# Redesigning a minibinder for rubrerythrin, swap by swap

The target is rubrerythrin from Eubacteriales.

Target sequence: MQLSESKTLENLKTAFANESAAMVRYEIFAEKAKQNGDEEISQVFRTTARNEKAHAQIWLGLIYGGIPEAADALEKAMHGENYEWTQMYKEYAETARQEGLDNIADLFEKVGDIEKEHESRFKLFVNKLTDGSLFTSCGETVWLCRNCGHIHCGSTPPEYCPVCRKPQGYFQRKDDSILS

Starting binder: GYLSAGLTPEQRRRAVISLMRVMLRLYYLDQDPSLTMDELDKLAAKDLKEIFGKPPEGVTDEELKKAIKIMERKFGKNPKMKPRVRNLKRYMN

Computed backbone of the complex, before any changes:
């Protein structure tokens, strides 16, 4: 039997979701414990969160048949964000408002607005990566090396940074370099 | 980026195949915005299997070059696909 139509695939998806939720929850518990001076308990949560993350990575690799390449990952992310702001959070906000939980409904709507921006960001990079414009501009652009801070002006960044020797992939357009 | 220096030939082939898959899904989504990701995956997988004549995993550089030429023939005149096909051709050079 192939994985694609198996109950095991559904179990993998459920395991991934549960492990991912546990990882974040334990990081939150660890931070609270640390704030209260419970250092060993905080470390127990951080270590366990790291274990849960490692489990989640295994399950996701099996679900996808390997971790997807950047273009495929960006597209998956784009579609996921689109679903979240066009359907999921919209529905959740409507339900919360009908139940008189207006503050929660407002939060669902605001998070949905953020997910809309996330979708736009991923869509931009899907297009840049697929059409080859990630490292090519129509005119002079300022490029920043993410590793060492070297500045290059031109239509494309160098194949290798002349200062730190990192490859071209370490360059990005400077206009959004610090705040990303 | 990941099509440049620092990738093994196998990593580069995987990246190029991934680009082809994404390009096909973007093409079909433009034709019918109501298509789900599952439907887009099926359409792209069918096209890639037809283009390569086999599953795309494990293809050689020669098979990949042939596939890029087929992509150019099928999509090279489509205005939205033209820059993407040009990008794919960089693998051939």
């Amino acid at each position: 039997m192939q994985l694609s139509e198996s109950k095991t695939l559904e179990n993998l998806k459920t395991a991934f979701a549960n492990e991912s939720a546990a990882m974040v929850r334990y990081e939150i518990f660890a931070e609270k414990a640390k704030q209260n001076g419970d250092e060993e308990i905080s470390q127990v949560f951080r270590t366990t969160a790291r274990n849960e993350k490692a489990h989640a990575q295994i399950w996701l690799g099996l679900i996808y048949g390997g971790i997807p390449e950047a273009a495929d990952a960006l597209e998956k992310a784009m579609h996921g964000e689109n679903y979240e702001w066009t359907q999921m959070y919209k529905e959740y906000a409507e339900t919360a408002r009908q139940e008189g939980l207006d503050n929660i409904a407002d939060l669902f709507e605001k998070v949905g607005d953020i997910e809309k921006e996330h979708e736009s960001r991923f869509k931009l990079f899907v297009n840049k990566l697929t059409d080859g414009s990630l490292f090519t501009s129509c005119g002079e652009t300022v490029w920043l090396c993410r590793n060492c801070g070297h500045i290059h002006c031109g239509s494309t960044p160098p194949e290798y940074c002349p200062v730190c020797r990192k490859p071209q992939g370490y360059f990005q357009r400077k206009d959004d370099s610090i705040l990303s | 980026g990941y099509l440049s220096a620092g990738l093994t030939p196998e990593q580069r082939r995987r990246a190029v195949i991934s680009l082809m898959r994404v390009m096909l899904r973007l093409y079909y989504l433009d034709q019918d915005p109501s298509l789900t990701m599952d439907e887009l995956d099926k359409l792209a997988a069918k096209d890639l299997k037809e283009i390569f004549g086999k599953p795309p995993e494990g293809v050689t550089d020669e098979e990949l070059k042939k596939a890029i030429k087929i992509m150019e023939r099928k999509f090279g005149k489509n205005p939205k696909m033209k820059p993407r096909v040009r990008n794919l051709k960089r693998y051939m050079n």

Nothing here was measured in a lab; all structures and binding effects are computational predictions.

## Round 1: S18G/R84Y

Given S18G/R84Y, the model expects far weaker binding than for the starting design, which remains the baseline. Originally, binder S18 in helix 1 rests against target E69, while binder R84 in helix 4 hydrogen-bonds to target N127 and T130 and leans on D131. Glycine removes a side chain and tends to loosen helices, and tyrosine lacks arginine's charge and flexibility. The variant cannot be placed reliably on the target, so these explanations are only inferences.

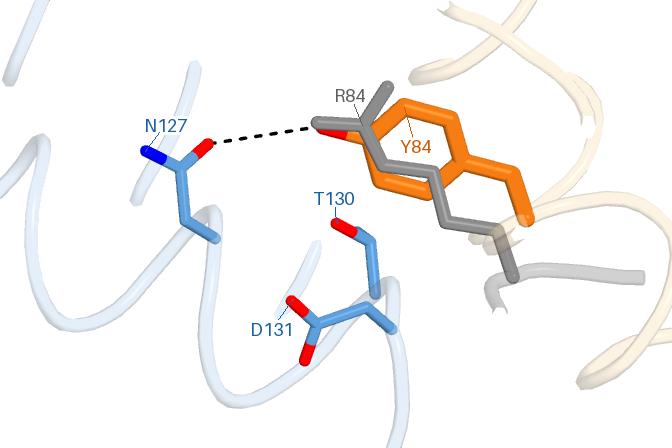
R84Y beside target N127, T130 and D131, with the old side chain gray, the new one orange and target residues blue. Throughout, dashed lines are the polar contacts of just the one model drawn; the text counts only contacts that most of the models share.

## Round 2: M23S

M23S is expected to raise affinity for the target, and it joins the baseline. At this helix 1 position, methionine and serine both only graze target T130. Elsewhere, binder P83 gains contact with target D131, and binder Y2 loses target L129. The local contacts do not explain the improvement.

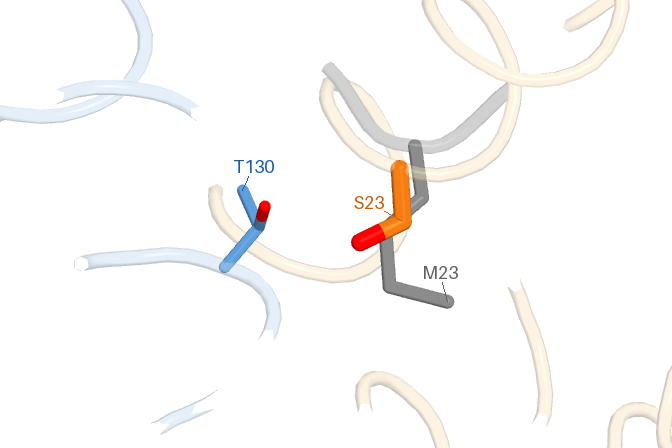
M23S beside target T130.

## Round 3: A45K

In the prediction, the A45K variant seems to bind about as strongly as the baseline, so the swap is not kept. Neither alanine nor lysine at this helix 2 position makes lasting contact with the target, which probably explains why the added charge matters so little.

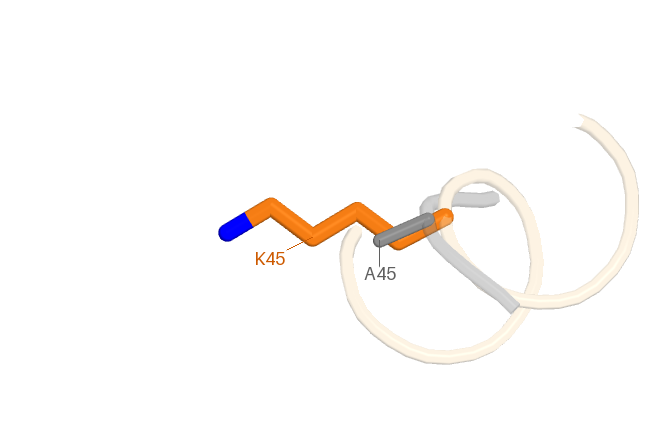
A45K, with no target residue near enough to draw.

## Round 4: A15R/M37F/K65R

Predicted binding after A15R/M37F/K65R is better than the baseline's, and all three swaps carry forward. In helix 1, binder A15 had no stable partner, whereas the long, positive arginine forms a salt bridge with target E69. In helix 2, binder M37 lay against target E75 and H79, but phenylalanine only brushes those residues and K76. Binder position 65, in helix 3, stays out of contact, and binder Y2 picks up target Q168. The salt bridge is a plausible contributor, though no swap is tested alone.

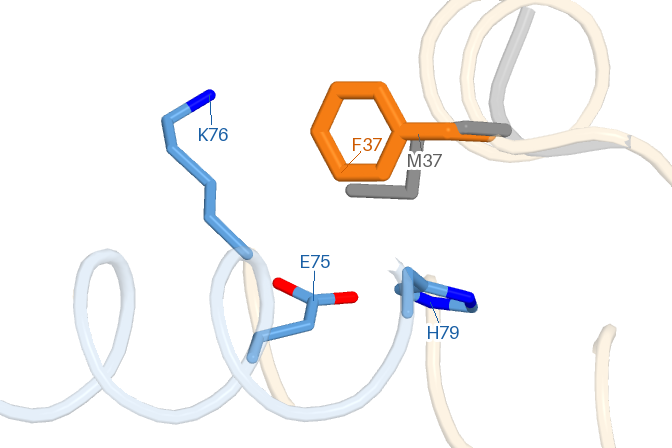
M37F beside target E75, K76 and H79.

## Round 5: K49I/F75Y/N93Q

When modelled, K49I/F75Y/N93Q neither helps nor hurts binding, and the baseline stands. These binder positions lie in helix 2, helix 3 and the terminal loop, respectively. None engages the target consistently before or after, which fits the neutral result.

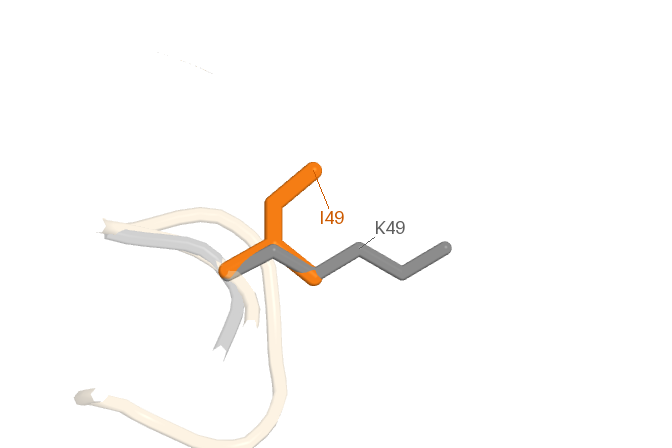
K49I, with no target residue within drawing range.

## Round 6: L26A/R84H

With L26A/R84H, the model expects sharply diminished binding, so the pair is dropped. Binder L26 in helix 1 makes a hydrophobic contact with target V126 that the shorter alanine loses. Histidine at binder position 84 still touches target T130 but gives up the hydrogen bond to N127 and the contact with D131. Binder V22 also loses target D72 and E75, and binder R25 ends up near the like-charged target K76. Lost reach at either swapped position could be responsible.

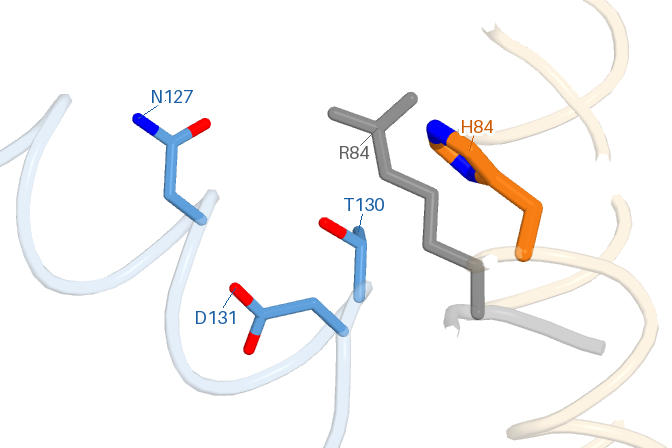
R84H beside target N127, T130 and D131.

## Round 7: S18G/L26I

S18G/L26I is expected to lower affinity and is set aside. In the baseline, binder S18 touches target E69 and hydrogen-bonds to D72; glycine does neither. Isoleucine at binder position 26 keeps target V126 and adds T130. Losing the serine looks the likelier cause, but isoleucine's different branching could also carry a cost.

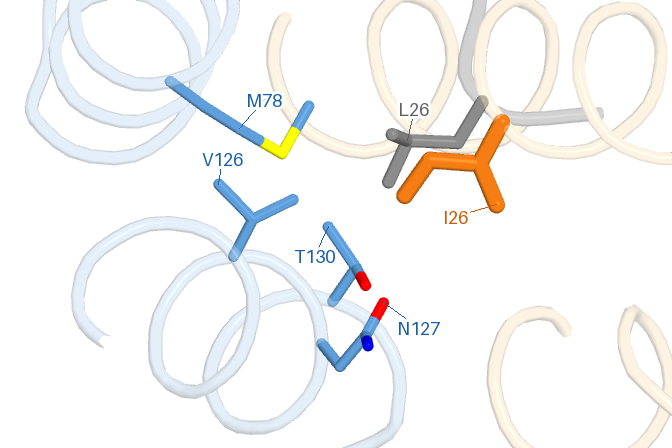
L26I beside target M78, V126, N127 and T130.

## Round 8: L3H/R14K

The L3H/R14K variant appears, by computation, to bind about as well as the baseline, which stays unchanged. Binder loop residue 3 skims target Q168 either way, and as histidine it skims F135 too. In helix 1, binder R14 forms a salt bridge with target E69, whereas lysine merely rests against it. That bridge may be dispensable here, perhaps because binder R15 also pairs with target E69.

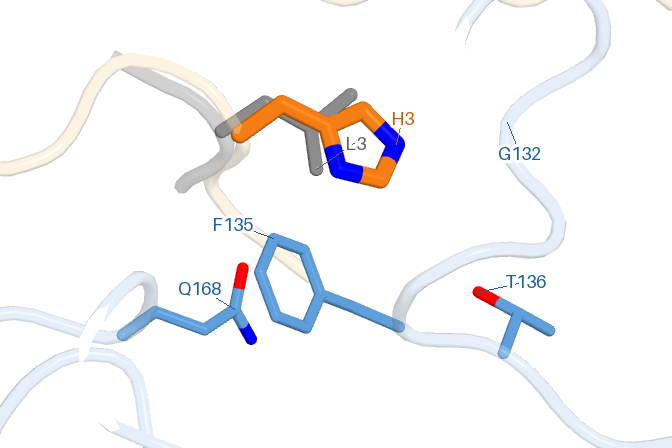
L3H beside target G132, F135, T136 and Q168.

## Round 9: L19F/V22K/R25Y

Computed binding after L19F/V22K/R25Y is far worse than the baseline's, and none of the swaps is kept. All three sit along one face of helix 1. Binder L19 lies on target L129 and T130, binder V22 nestles among target A71, D72, E75 and T130, and binder R25 forms salt bridges with target D72 and E75.

The variant has no dependable predicted placement. Plausibly, phenylalanine and lysine crowd snug sites, while the uncharged tyrosine cannot replace the salt bridges.

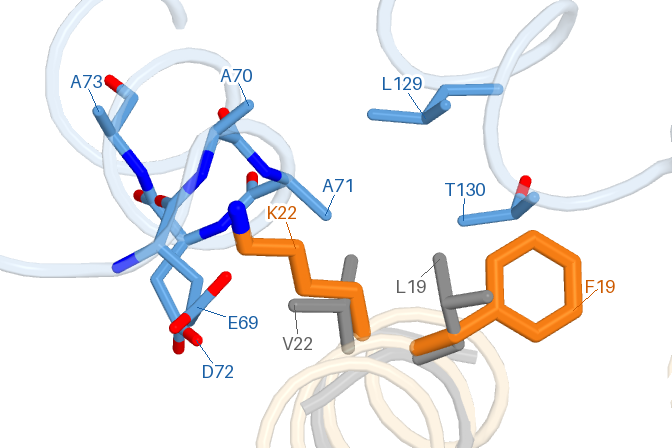
V22K and L19F laid onto the earlier design's pose, beside target E69, A70, A71, D72, A73, L129 and T130.

## Round 10: D41K/K49I

Evaluated in the model, D41K/K49I helps binding, and both helix 2 swaps enter the baseline. Binder D41 had no regular target contact, and its replacement lysine sits near target K76, a like-charge pairing that would normally be unfavorable. Binder position 49 remains out of contact.

The benefit may be indirect. Binder R21 gains a salt bridge with target D72, and binder L26 and F37 settle against target T130 and E75, respectively, although binder Y2 loses target Q168. K49I also appeared in neutral round 5, but neither round isolates it.

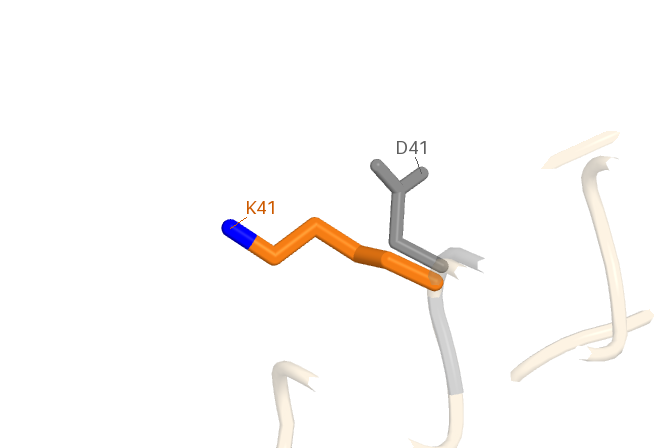
D41K, with no target residue close enough to show.

## Round 11: V22Y/F37Y

Given V22Y/F37Y, the model expects much weaker binding, so the baseline holds. Tyrosine at binder position 22 trades valine's contacts with target A71 and D72 for M78, V126 and a hydrogen bond to N127. Tyrosine at binder position 37 keeps target H79 but loses E75 and K76.

Binder R15 and S18 gain contacts, yet the salt bridges from binder R14 to target E69 and from binder R25 to target D72 disappear, and binder L26 leaves target V126. A bulky ring may win its new contacts at its neighbors' expense.

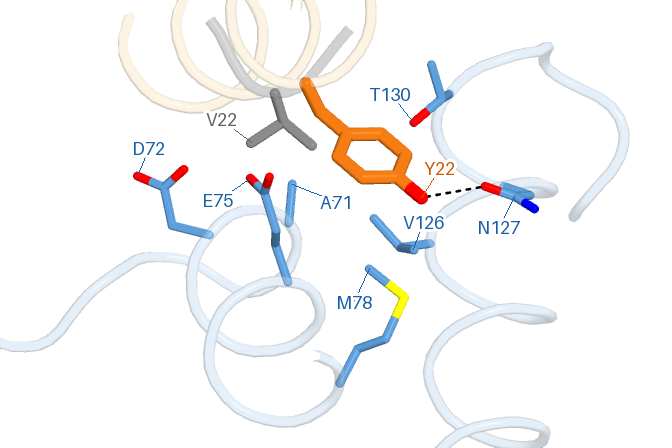
V22Y beside target A71, D72, E75, M78, V126, N127 and T130.

## Round 12: F37M/L40K

F37M/L40K is expected to cut affinity steeply and is discarded. Methionine at binder position 37 holds only target H79, where phenylalanine also covered E75 and K76. Binder L40, a turn along helix 2, lightly touched target H79, and lysine loses even that. The whole binder shifts, and its A5 comes off target Y160. Earlier baselines carried methionine at 37, which casts suspicion on the lysine without proving it responsible.

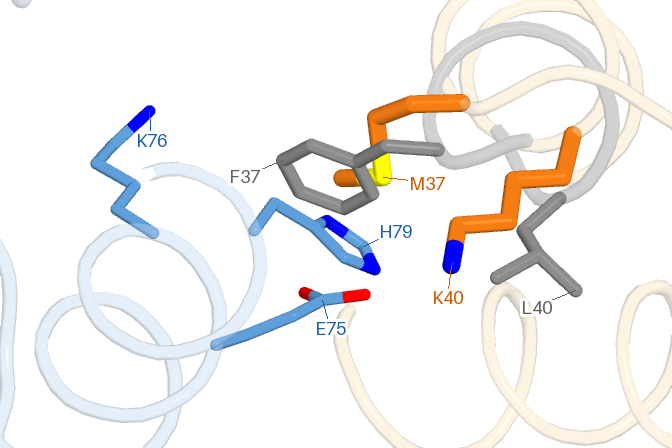
F37M and L40K beside target E75, K76 and H79.

## Round 13: S18H

The modelled S18H variant seems to bind far less strongly than the baseline and is not adopted. Histidine still touches target E69 but loses serine's hydrogen bond to D72. Binder R14 and R21 lose their salt bridges to those same target residues, and binder V22 loses target E75. Together with the glycine variants, this suggests that the site suits a small side chain that can hydrogen-bond.

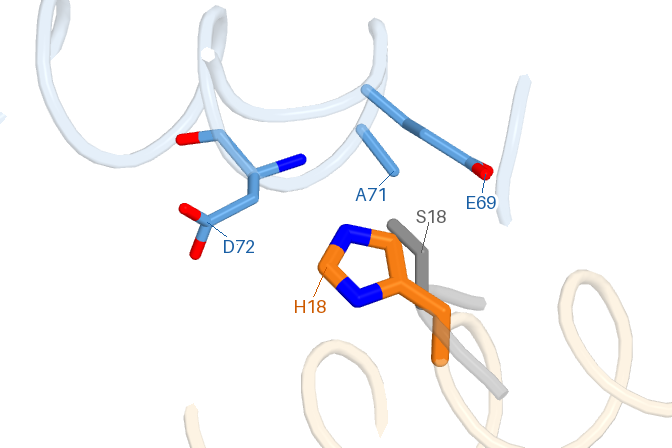
S18H beside target E69, A71 and D72.

## Round 14: Y2K

Predicted binding after Y2K is on par with the baseline's, so tyrosine stays. Both side chains at this binder loop position rest against target E159. Lysine forms no salt bridge despite its opposite charge, so this contact may be undemanding about chemistry.

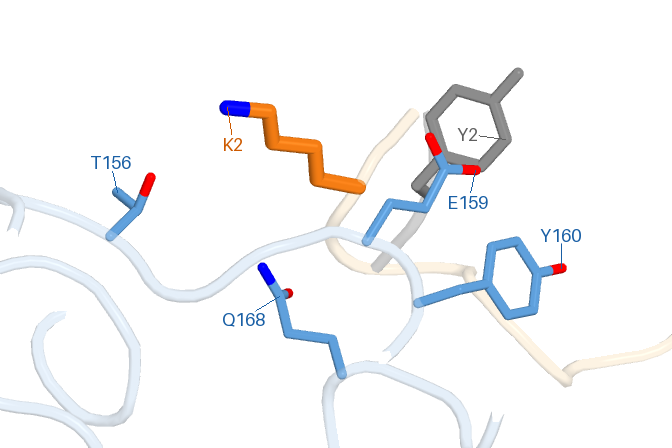
Y2K beside target T156, E159, Y160 and Q168.

## Round 15: A5S/F37S/R84F

When modelled, A5S/F37S/R84F hurts binding badly, and the baseline is retained. At binder loop position 5, alanine's contact with target Y160 gives way to serine's hydrogen bonds with the backbone of target E159 and Q168. Serine at binder position 37 loses target E75, K76 and H79. Phenylalanine at binder position 84 keeps target T130, but leaves D131 and cannot hydrogen-bond to N127.

Binder L26 also loses target T130. New hydrogen bonds from binder G1, Y2 and R90 apparently fail to make up for these losses.

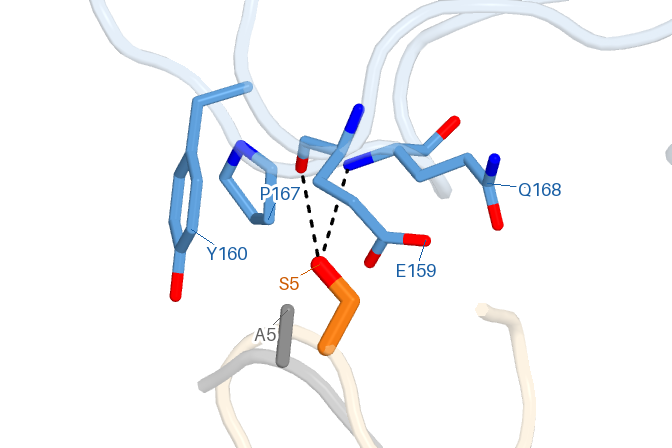
A5S beside target E159, Y160, P167 and Q168.

## The final design: A15R/M23S/F37/D41K/K49I/K65R

The best design is the round 10 baseline, which combines M23S, A15R/M37F/K65R and D41K/K49I. It is predicted to bind far better than the start, with a confidently modelled interface.

Final binder: GYLSAGLTPEQRRRRVISLMRVSLRLYYLDQDPSLTFDELKKLAAKDLIEIFGKPPEGVTDEELRKAIKIMERKFGKNPKMKPRVRNLKRYMN

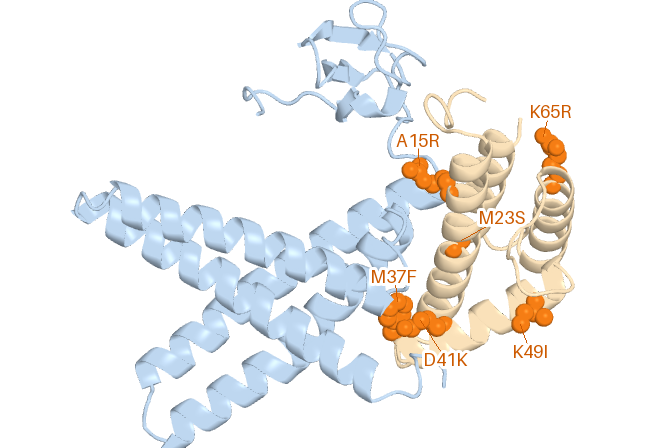
The final complex, with the target pale blue, the binder pale orange and the side chains that differ from the start as orange spheres.

## What this target wants

The predictions favor a binder whose helix 1 combines positive charge with close hydrophobic packing. Arginines at binder positions 14, 15, 21 and 25 meet the acidic target residues E69, D72 and E75, though lysine appears tolerable at 14. Binder L19, V22 and L26 supply aliphatic side chains for target A71, V126, L129 and T130, and binder position 18 does best with a small, hydrogen-bonding serine.

Beyond that helix, the favored design lays phenylalanine at binder position 37 across target E75, K76 and H79. Binder R84 hydrogen-bonds to target N127, and binder N87 to the backbone of target L129 and T130.

The clearest thing to avoid is histidine at binder position 18. Combined swaps also argue, less directly, against glycine at 18, extra bulk at 19 or 22, small side chains at 26 or 37, lysine at 40, and rings in place of arginine at 25 or 84.